# An antibody Fv against malonate decarboxylase acyl carrier protein

The starting design is an antibody Fv that sits across a helix of malonate decarboxylase acyl carrier protein and the loops beside it. Each effect described here rests on a computed rating of a predicted interface, so neither structures nor outcomes are measured.

Target: MESFLFTHPATKSIDRPAHVGVVGSGDLEIILEPNDQATVEVSIRTHVTGHKATWEAVIKRFFEQHDIAANVKINDFGATPGMVAMRLAQAVEVSSYD

Starting design: VH: QVQLQESGPGLVKPSETLSLTCTVSGFSIKNHLIHWVRQAPGKGLEWLGVILSKNGTLYNTPFTSRLTISVDTSKNQFSLKLSSVTAADTAVYYCARDGSKAFGHWGQGTLVTVSS VL: EIVLTQSPDFQSVTPKEKVTITCRASQSVSIYLHWYQQKPDQSPKLLIKHASELLSGIPSRFSGSGSGTDFTLTINSLEAEDAATYYCQQEFGLPLTFGQGTKLEIK

Binder residues carry H: or L: for the heavy or light chain and are numbered sequentially along each. Residues without a prefix are the target's.

Along the helix, H:Leu33 and H:His35 lie against Met86, L:Leu94 against Ala85 and Met86, and H:Asp98 against Met83. H:Leu52 covers Ala89 and Gln90. Where the helix begins, L:Glu91 hydrogen-bonds to Thr80 and Gly82, while L:Tyr32, L:His50 and L:Phe92 gather around Thr80 and Pro81. H:Asn31 reaches Val22 and Arg87, and H:Ser100 meets Ser25.

## Around Thr80, Pro81 and Met83

Q: What do H:S53T, L:Y32F and L:F92Y do to the starting design?

A: Together they are predicted to be advantageous, and this variant becomes the baseline. L:Tyr92 keeps the old contact with Pro81 and backbone hydrogen bond to Arg61, and adds a backbone-to-backbone bond with Gly82. L:Phe32 still covers Thr80 and Pro81, suggesting that the ring suffices there. H:Thr53 only grazes the helix, and L:Leu94 loses Ala85. The extra bond may explain the gain, but no edit is isolated.

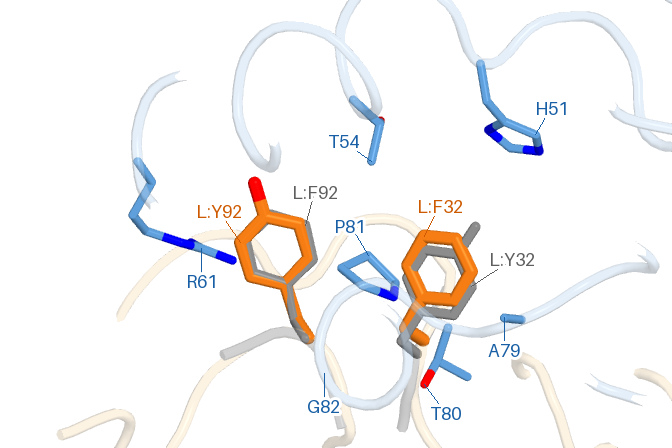
L:Y32F and L:F92Y, with old side chains gray, new ones orange, and target residues including Arg61, Thr80, Pro81 and Gly82 blue. The close-ups each come from a single predicted structure, whose polar contacts are dashed; the discussion ignores those that don't recur across predictions.

Q: How does this baseline respond to H:D98Y, H:K101N and L:S30D?

A: The combination is predicted to be very damaging. H:Tyr98 rests on Met83 as the aspartate did, and H:Asn101, like the lysine, finds no steady partner. Previously unengaged, L:30 now hydrogen-bonds to His51 and Thr54 as aspartate. These contacts do not explain the loss.

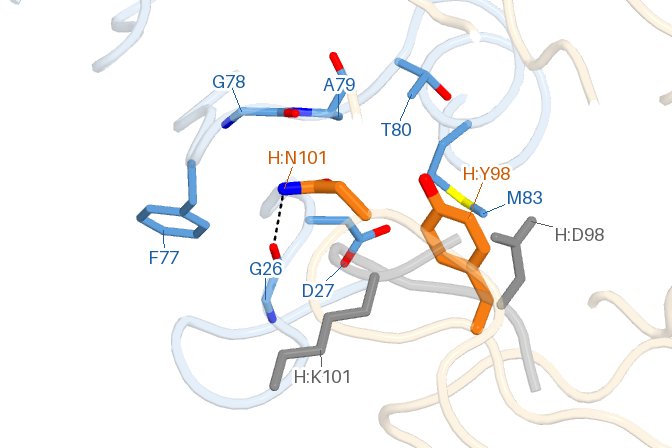
H:D98Y and H:K101N near Gly78, Thr80 and Met83.

## The helix from Met86 to Glu93

Q: What follows from H:G56R with L:L94D?

A: The variant is a far poorer predicted binder, and it cannot be placed reliably on the target. In the baseline, H:Gly56 skims Glu93 and L:Leu94 lies against Met86. A carboxylate would plausibly suit that nonpolar methionine badly, and arginine may not fit where glycine does.

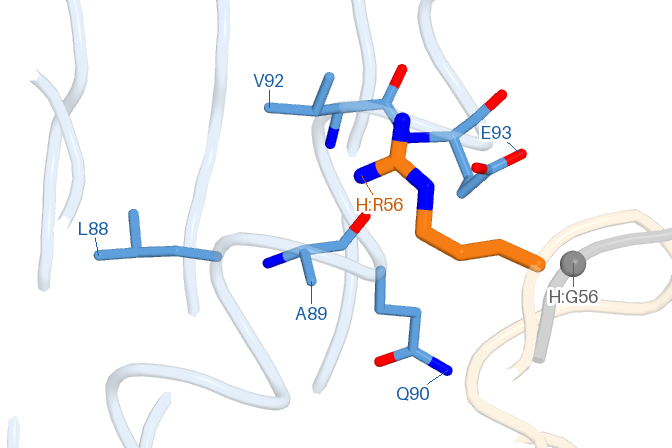
H:G56R laid onto the earlier design's pose, near Ala89, Gln90 and Glu93.

Q: How do H:H35D, H:N55H and L:H50L fare?

A: They are expected to hurt. H:Asp35 has only a faint hold on Met86, as does L:Leu50 on Thr80, where both histidines sat snugly. H:His55 loses the asparagine's hydrogen bond to the target's Asp98, and the bond between L:Tyr92 and Gly82 also goes. New packing elsewhere on Ala85 and Met86 apparently fails to compensate.

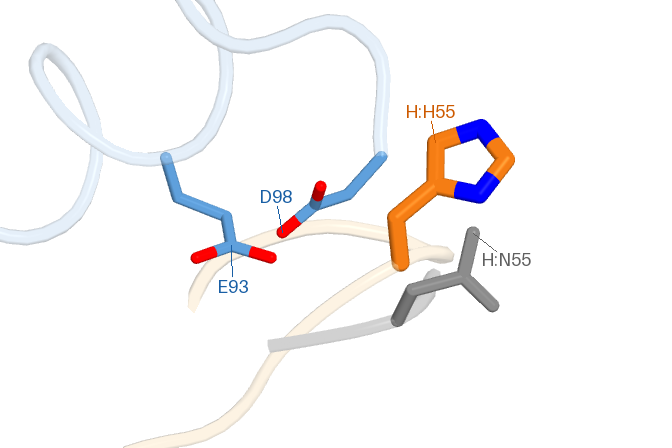
H:N55H with the target's Glu93 and Asp98.

Q: What is the effect of H:N55K, H:L58F and H:S100M?

A: They are predicted to be very harmful, leaving no trustworthy pose. Beforehand, H:Asn55 bonds to the target's Asp98, H:Leu58 brushes Met86 and Ala89, and H:Ser100 sits against Gly26. Every replacement is larger, so crowding is a possible cause.

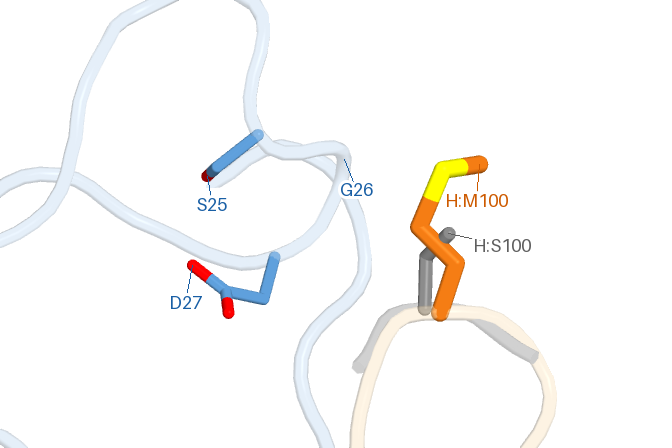
H:S100M beside Ser25, Gly26 and Asp27.

Q: Suppose the edits are H:L52V, L:H34T and L:L94Q. What happens?

A: This is expected to hurt badly, and the binder's placement becomes uncertain. L:His34 was only marginally in contact with Thr80, but the leucines covered Ala89, Gln90 and Met86. Shortening one and making the other polar may weaken the nonpolar grip on the helix.

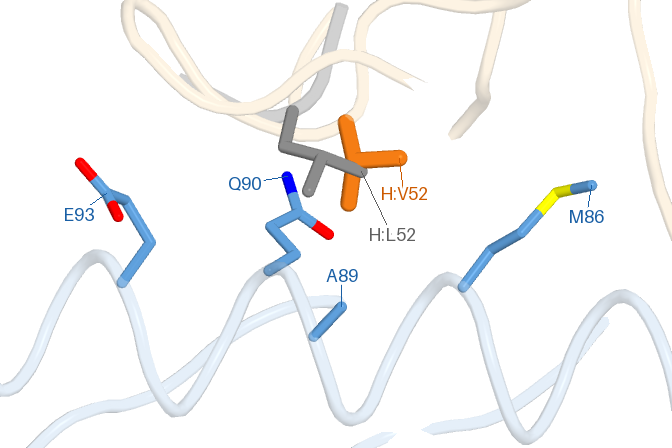
H:L52V with Met86, Ala89, Gln90 and Glu93.

Q: Do H:H32Y, H:G56T and L:L94V help or hurt?

A: They are expected to hurt greatly. H:Thr56 turns a glancing contact with Glu93 into packing and a hydrogen bond, L:Val94 still meets Met86, and H:Tyr32 remains peripheral. H:Leu52 trades Ala89 for Met86, perhaps reflecting a shifted fit, but the contacts do not account for so large a drop.

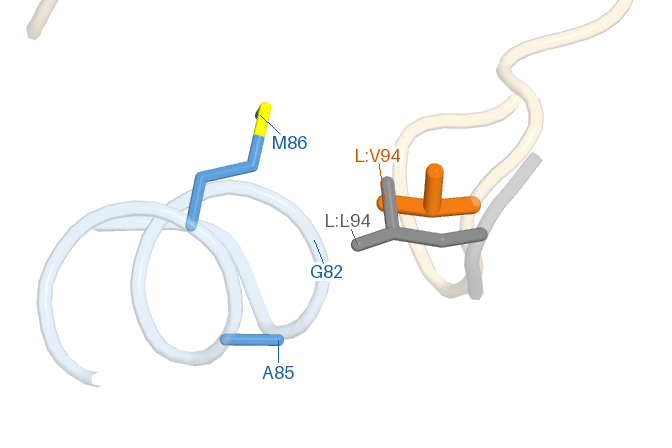
L:L94V beside Gly82, Ala85 and Met86.

## The helix's first turns and the preceding loop

Q: What comes of pairing H:G99S with L:Y92F?

A: The pair is predicted to be severely damaging. L:Phe92 keeps Pro81 but loses the backbone bonds to Arg61 and Gly82, and H:Ser99 loses glycine's slight contact with Met83. Phenylalanine made the Arg61 bond in the starting design, so the missing hydroxyl is unlikely to be the whole story. Replacing a flexible glycine may also reshape the heavy-chain loop.

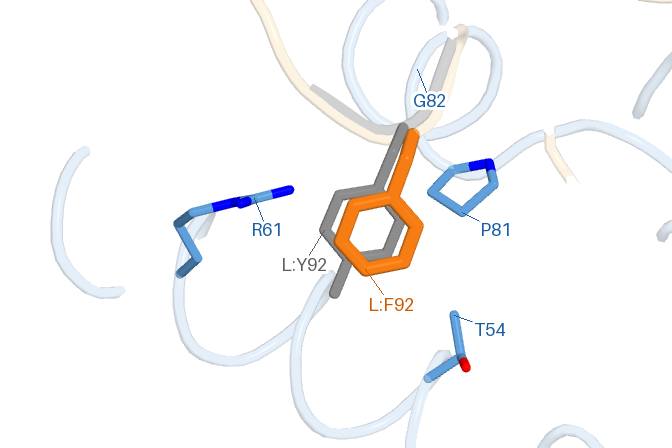
L:Y92F with Thr54, Arg61, Pro81 and Gly82.

Q: How does a variant with H:L33F and L:L94T compare?

A: It is a poorer predicted binder. H:Phe33 retains Met83 and Met86 and extends to Arg87 and Gln90, while L:Thr94 hardly reaches Met86. Losing leucine's packing there may outweigh the ring's wider reach, or the ring itself may fit awkwardly.

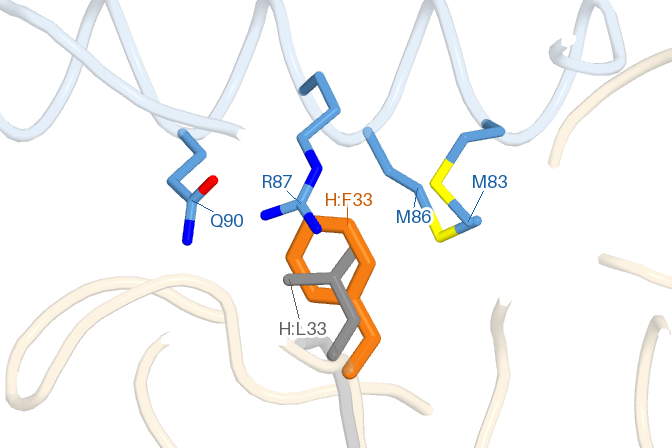
H:L33F among Met83, Met86, Arg87 and Gln90.

Q: What about H:L58I with H:K101N?

A: These edits are predicted to be helpful, and both join the baseline. H:Ile58 brushes Met86 and Ala89 just as leucine did. Where the lysine had no steady contact, H:Asn101 hydrogen-bonds to the backbone of Gly78 and rests against Thr80. A short amide suits exposed backbone, making this the likelier source of the gain. The same edit made neither contact alongside H:D98Y and L:S30D, so its value seems to depend on context.

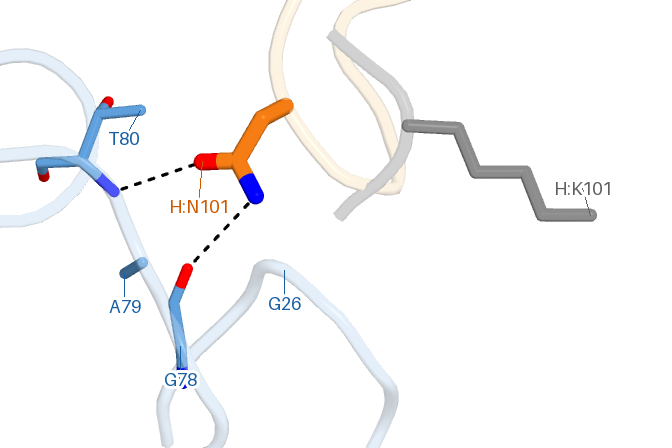
H:K101N near Gly26, Gly78, Ala79 and Thr80.

## Around Gln90 and Glu93

Q: On the updated baseline, what do H:L52S and H:N55R do?

A: They are predicted to be highly damaging, and no dependable pose emerges. H:Leu52 had covered Ala89 and Gln90, with its backbone bonded to Gln90, whereas H:Asn55 only skims Glu93 and the target's Asp98 in this baseline. Losing leucine's nonpolar surface is therefore the stronger suspect.

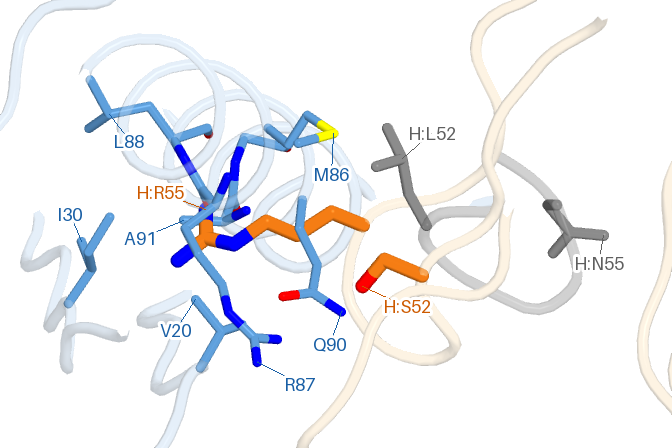
H:L52S and H:N55R laid onto the earlier design's pose, near Met86, Arg87 and Gln90.

Q: And H:L52G, H:T53A and H:N55S?

A: This variant is a much poorer predicted binder, again without a reliable placement. The edits remove the side chain covering Ala89 and Gln90 and trim lightly engaged neighbours. Valine, serine and glycine at H:52 all accompany an uncertain pose, which suggests that leucine's bulk matters, though none is tried alone.

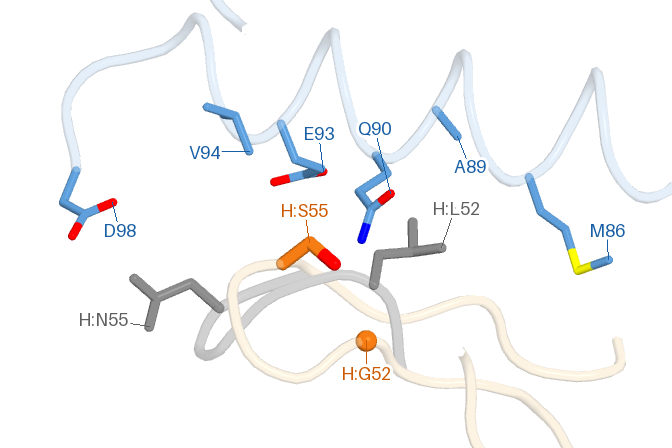
H:L52G and H:N55S laid onto the earlier design's pose, near Ala89, Gln90 and Glu93.

Q: What happens when H:G56T and L:L94V come without H:H32Y?

A: They are predicted to be very harmful. H:Thr56 again gains its hold on Glu93, and L:Val94 keeps Met86 while adding Gly82. The loss thus does not require H:H32Y, but the contacts leave it unexplained. Both new side chains branch next to the backbone and might strain their loops.

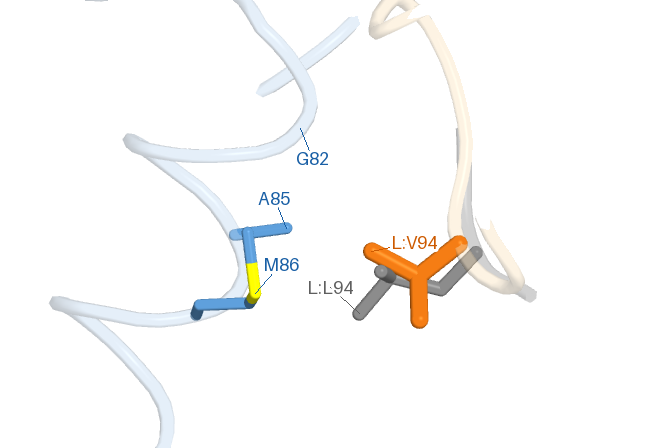
L:L94V with Gly82, Ala85 and Met86.

## Around Met83 and Arg87

Q: What results from H:N31K and H:D98Y?

A: The pair is expected to hurt considerably. H:Lys31 preserves the Val22 contact and the backbone bond to Arg87, and H:Tyr98 reaches Met86 as well as Met83. However, backbone bonds from L:Glu91 to Thr80 and from L:Tyr92 to Gly82 disappear. The bulky ring may be displacing the light chain here.

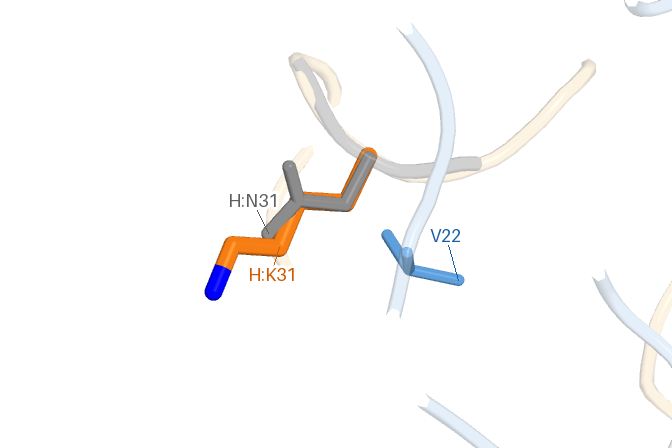
H:N31K beside Val22.

Q: How do H:K54Q, H:G56T and H:D98Y perform together?

A: They give a far poorer predicted binder. H:Gln54, like the lysine, has no steady contact, H:Thr56 engages Glu93, and H:Tyr98 stays on Met83. Despite extra light-chain packing on Thr54 and Met86, L:Tyr92 again loses its bond with Gly82, which may contribute.

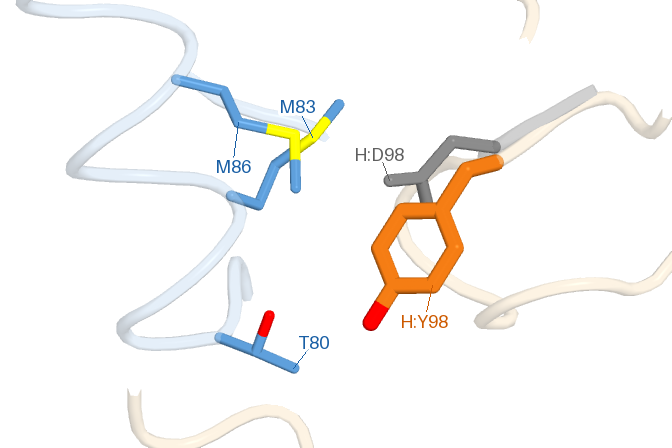
H:D98Y with Thr80, Met83 and Met86.

Q: What does H:L33D do in company with H:D98Y?

A: The combination is predicted to be strongly damaging. H:Asp33 gives up leucine's packing on Met83 and Met86 for a salt bridge with Arg87, and H:Tyr98 only grazes Met83. H:Val50 loses Met86, H:Leu52 loses Ala89, and H:Asn31 loses its Arg87 bond. The charge pair and new backbone bonds to Gln90 seem a poor exchange for that nonpolar cover.

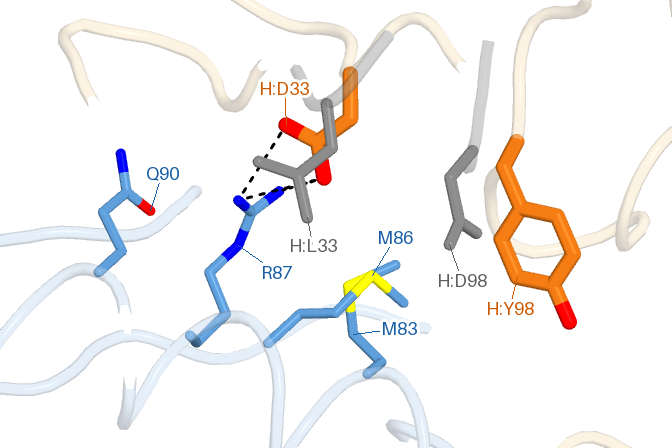
H:L33D and H:D98Y among Met83, Met86, Arg87 and Gln90.

Q: What is the outcome of H:D98Y with L:S30D?

A: These edits are predicted to be very harmful. L:Asp30 turns a faint contact with Thr54 into a hydrogen bond, and H:Tyr98 keeps Met83, adds Met86 and bonds to Thr80. Yet the light chain's backbone bonds to Thr80 and Gly82 are lost. Every variant containing H:D98Y fares far worse, which implicates the tyrosine, although it is never isolated and no single lost contact is common to them all.

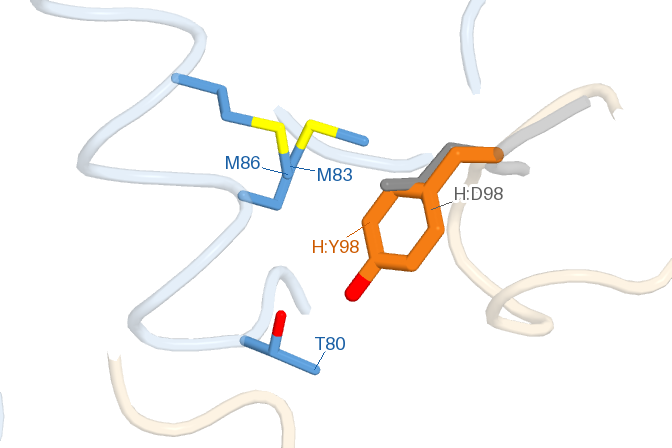
H:D98Y beside Thr80, Met83 and Met86.

## The whole interface

The best design carries H:S53T, H:L58I, H:K101N, L:Y32F and L:F92Y. It is a far better predicted binder than the start, and its interface is modelled with confidence.

Final design: VH: QVQLQESGPGLVKPSETLSLTCTVSGFSIKNHLIHWVRQAPGKGLEWLGVILTKNGTIYNTPFTSRLTISVDTSKNQFSLKLSSVTAADTAVYYCARDGSNAFGHWGQGTLVTVSS VL: EIVLTQSPDFQSVTPKEKVTITCRASQSVSIFLHWYQQKPDQSPKLLIKHASELLSGIPSRFSGSGSGTDFTLTINSLEAEDAATYYCQQEYGLPLTFGQGTKLEIK

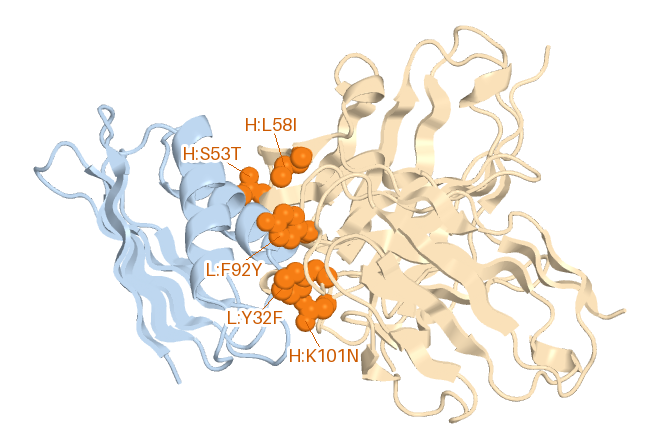
The final complex, with the target pale blue, the binder pale orange, and side chains that differ from the start as orange spheres.

The predictions favor largely nonpolar cover along the helix: H:Leu33 on Met83 and Met86, H:His35, H:Val50 and L:Leu94 around Met86, and H:Leu52 on Ala89 and Gln90. Beside Met83, they prefer the compact H:Asp98 to tyrosine.

Where the helix begins, they favor aromatic rings at L:Phe32 and L:Tyr92 against Pro81, hydrogen bonds from L:Glu91 and L:Tyr92 to the Thr80–Gly82 stretch, and the short amide of H:Asn101 by Gly78.

Because the edits come in groups, the cautions are inferences. The predictions argue against shorter or polar residues at H:52 and L:94, aspartate at H:33 or H:35, and replacing H:Gly56 or H:Gly99. Added hydrogen bonds to outlying His51, Thr54 or Glu93 rescue no variant, so the helix packing and nearby backbone bonds appear to deserve priority.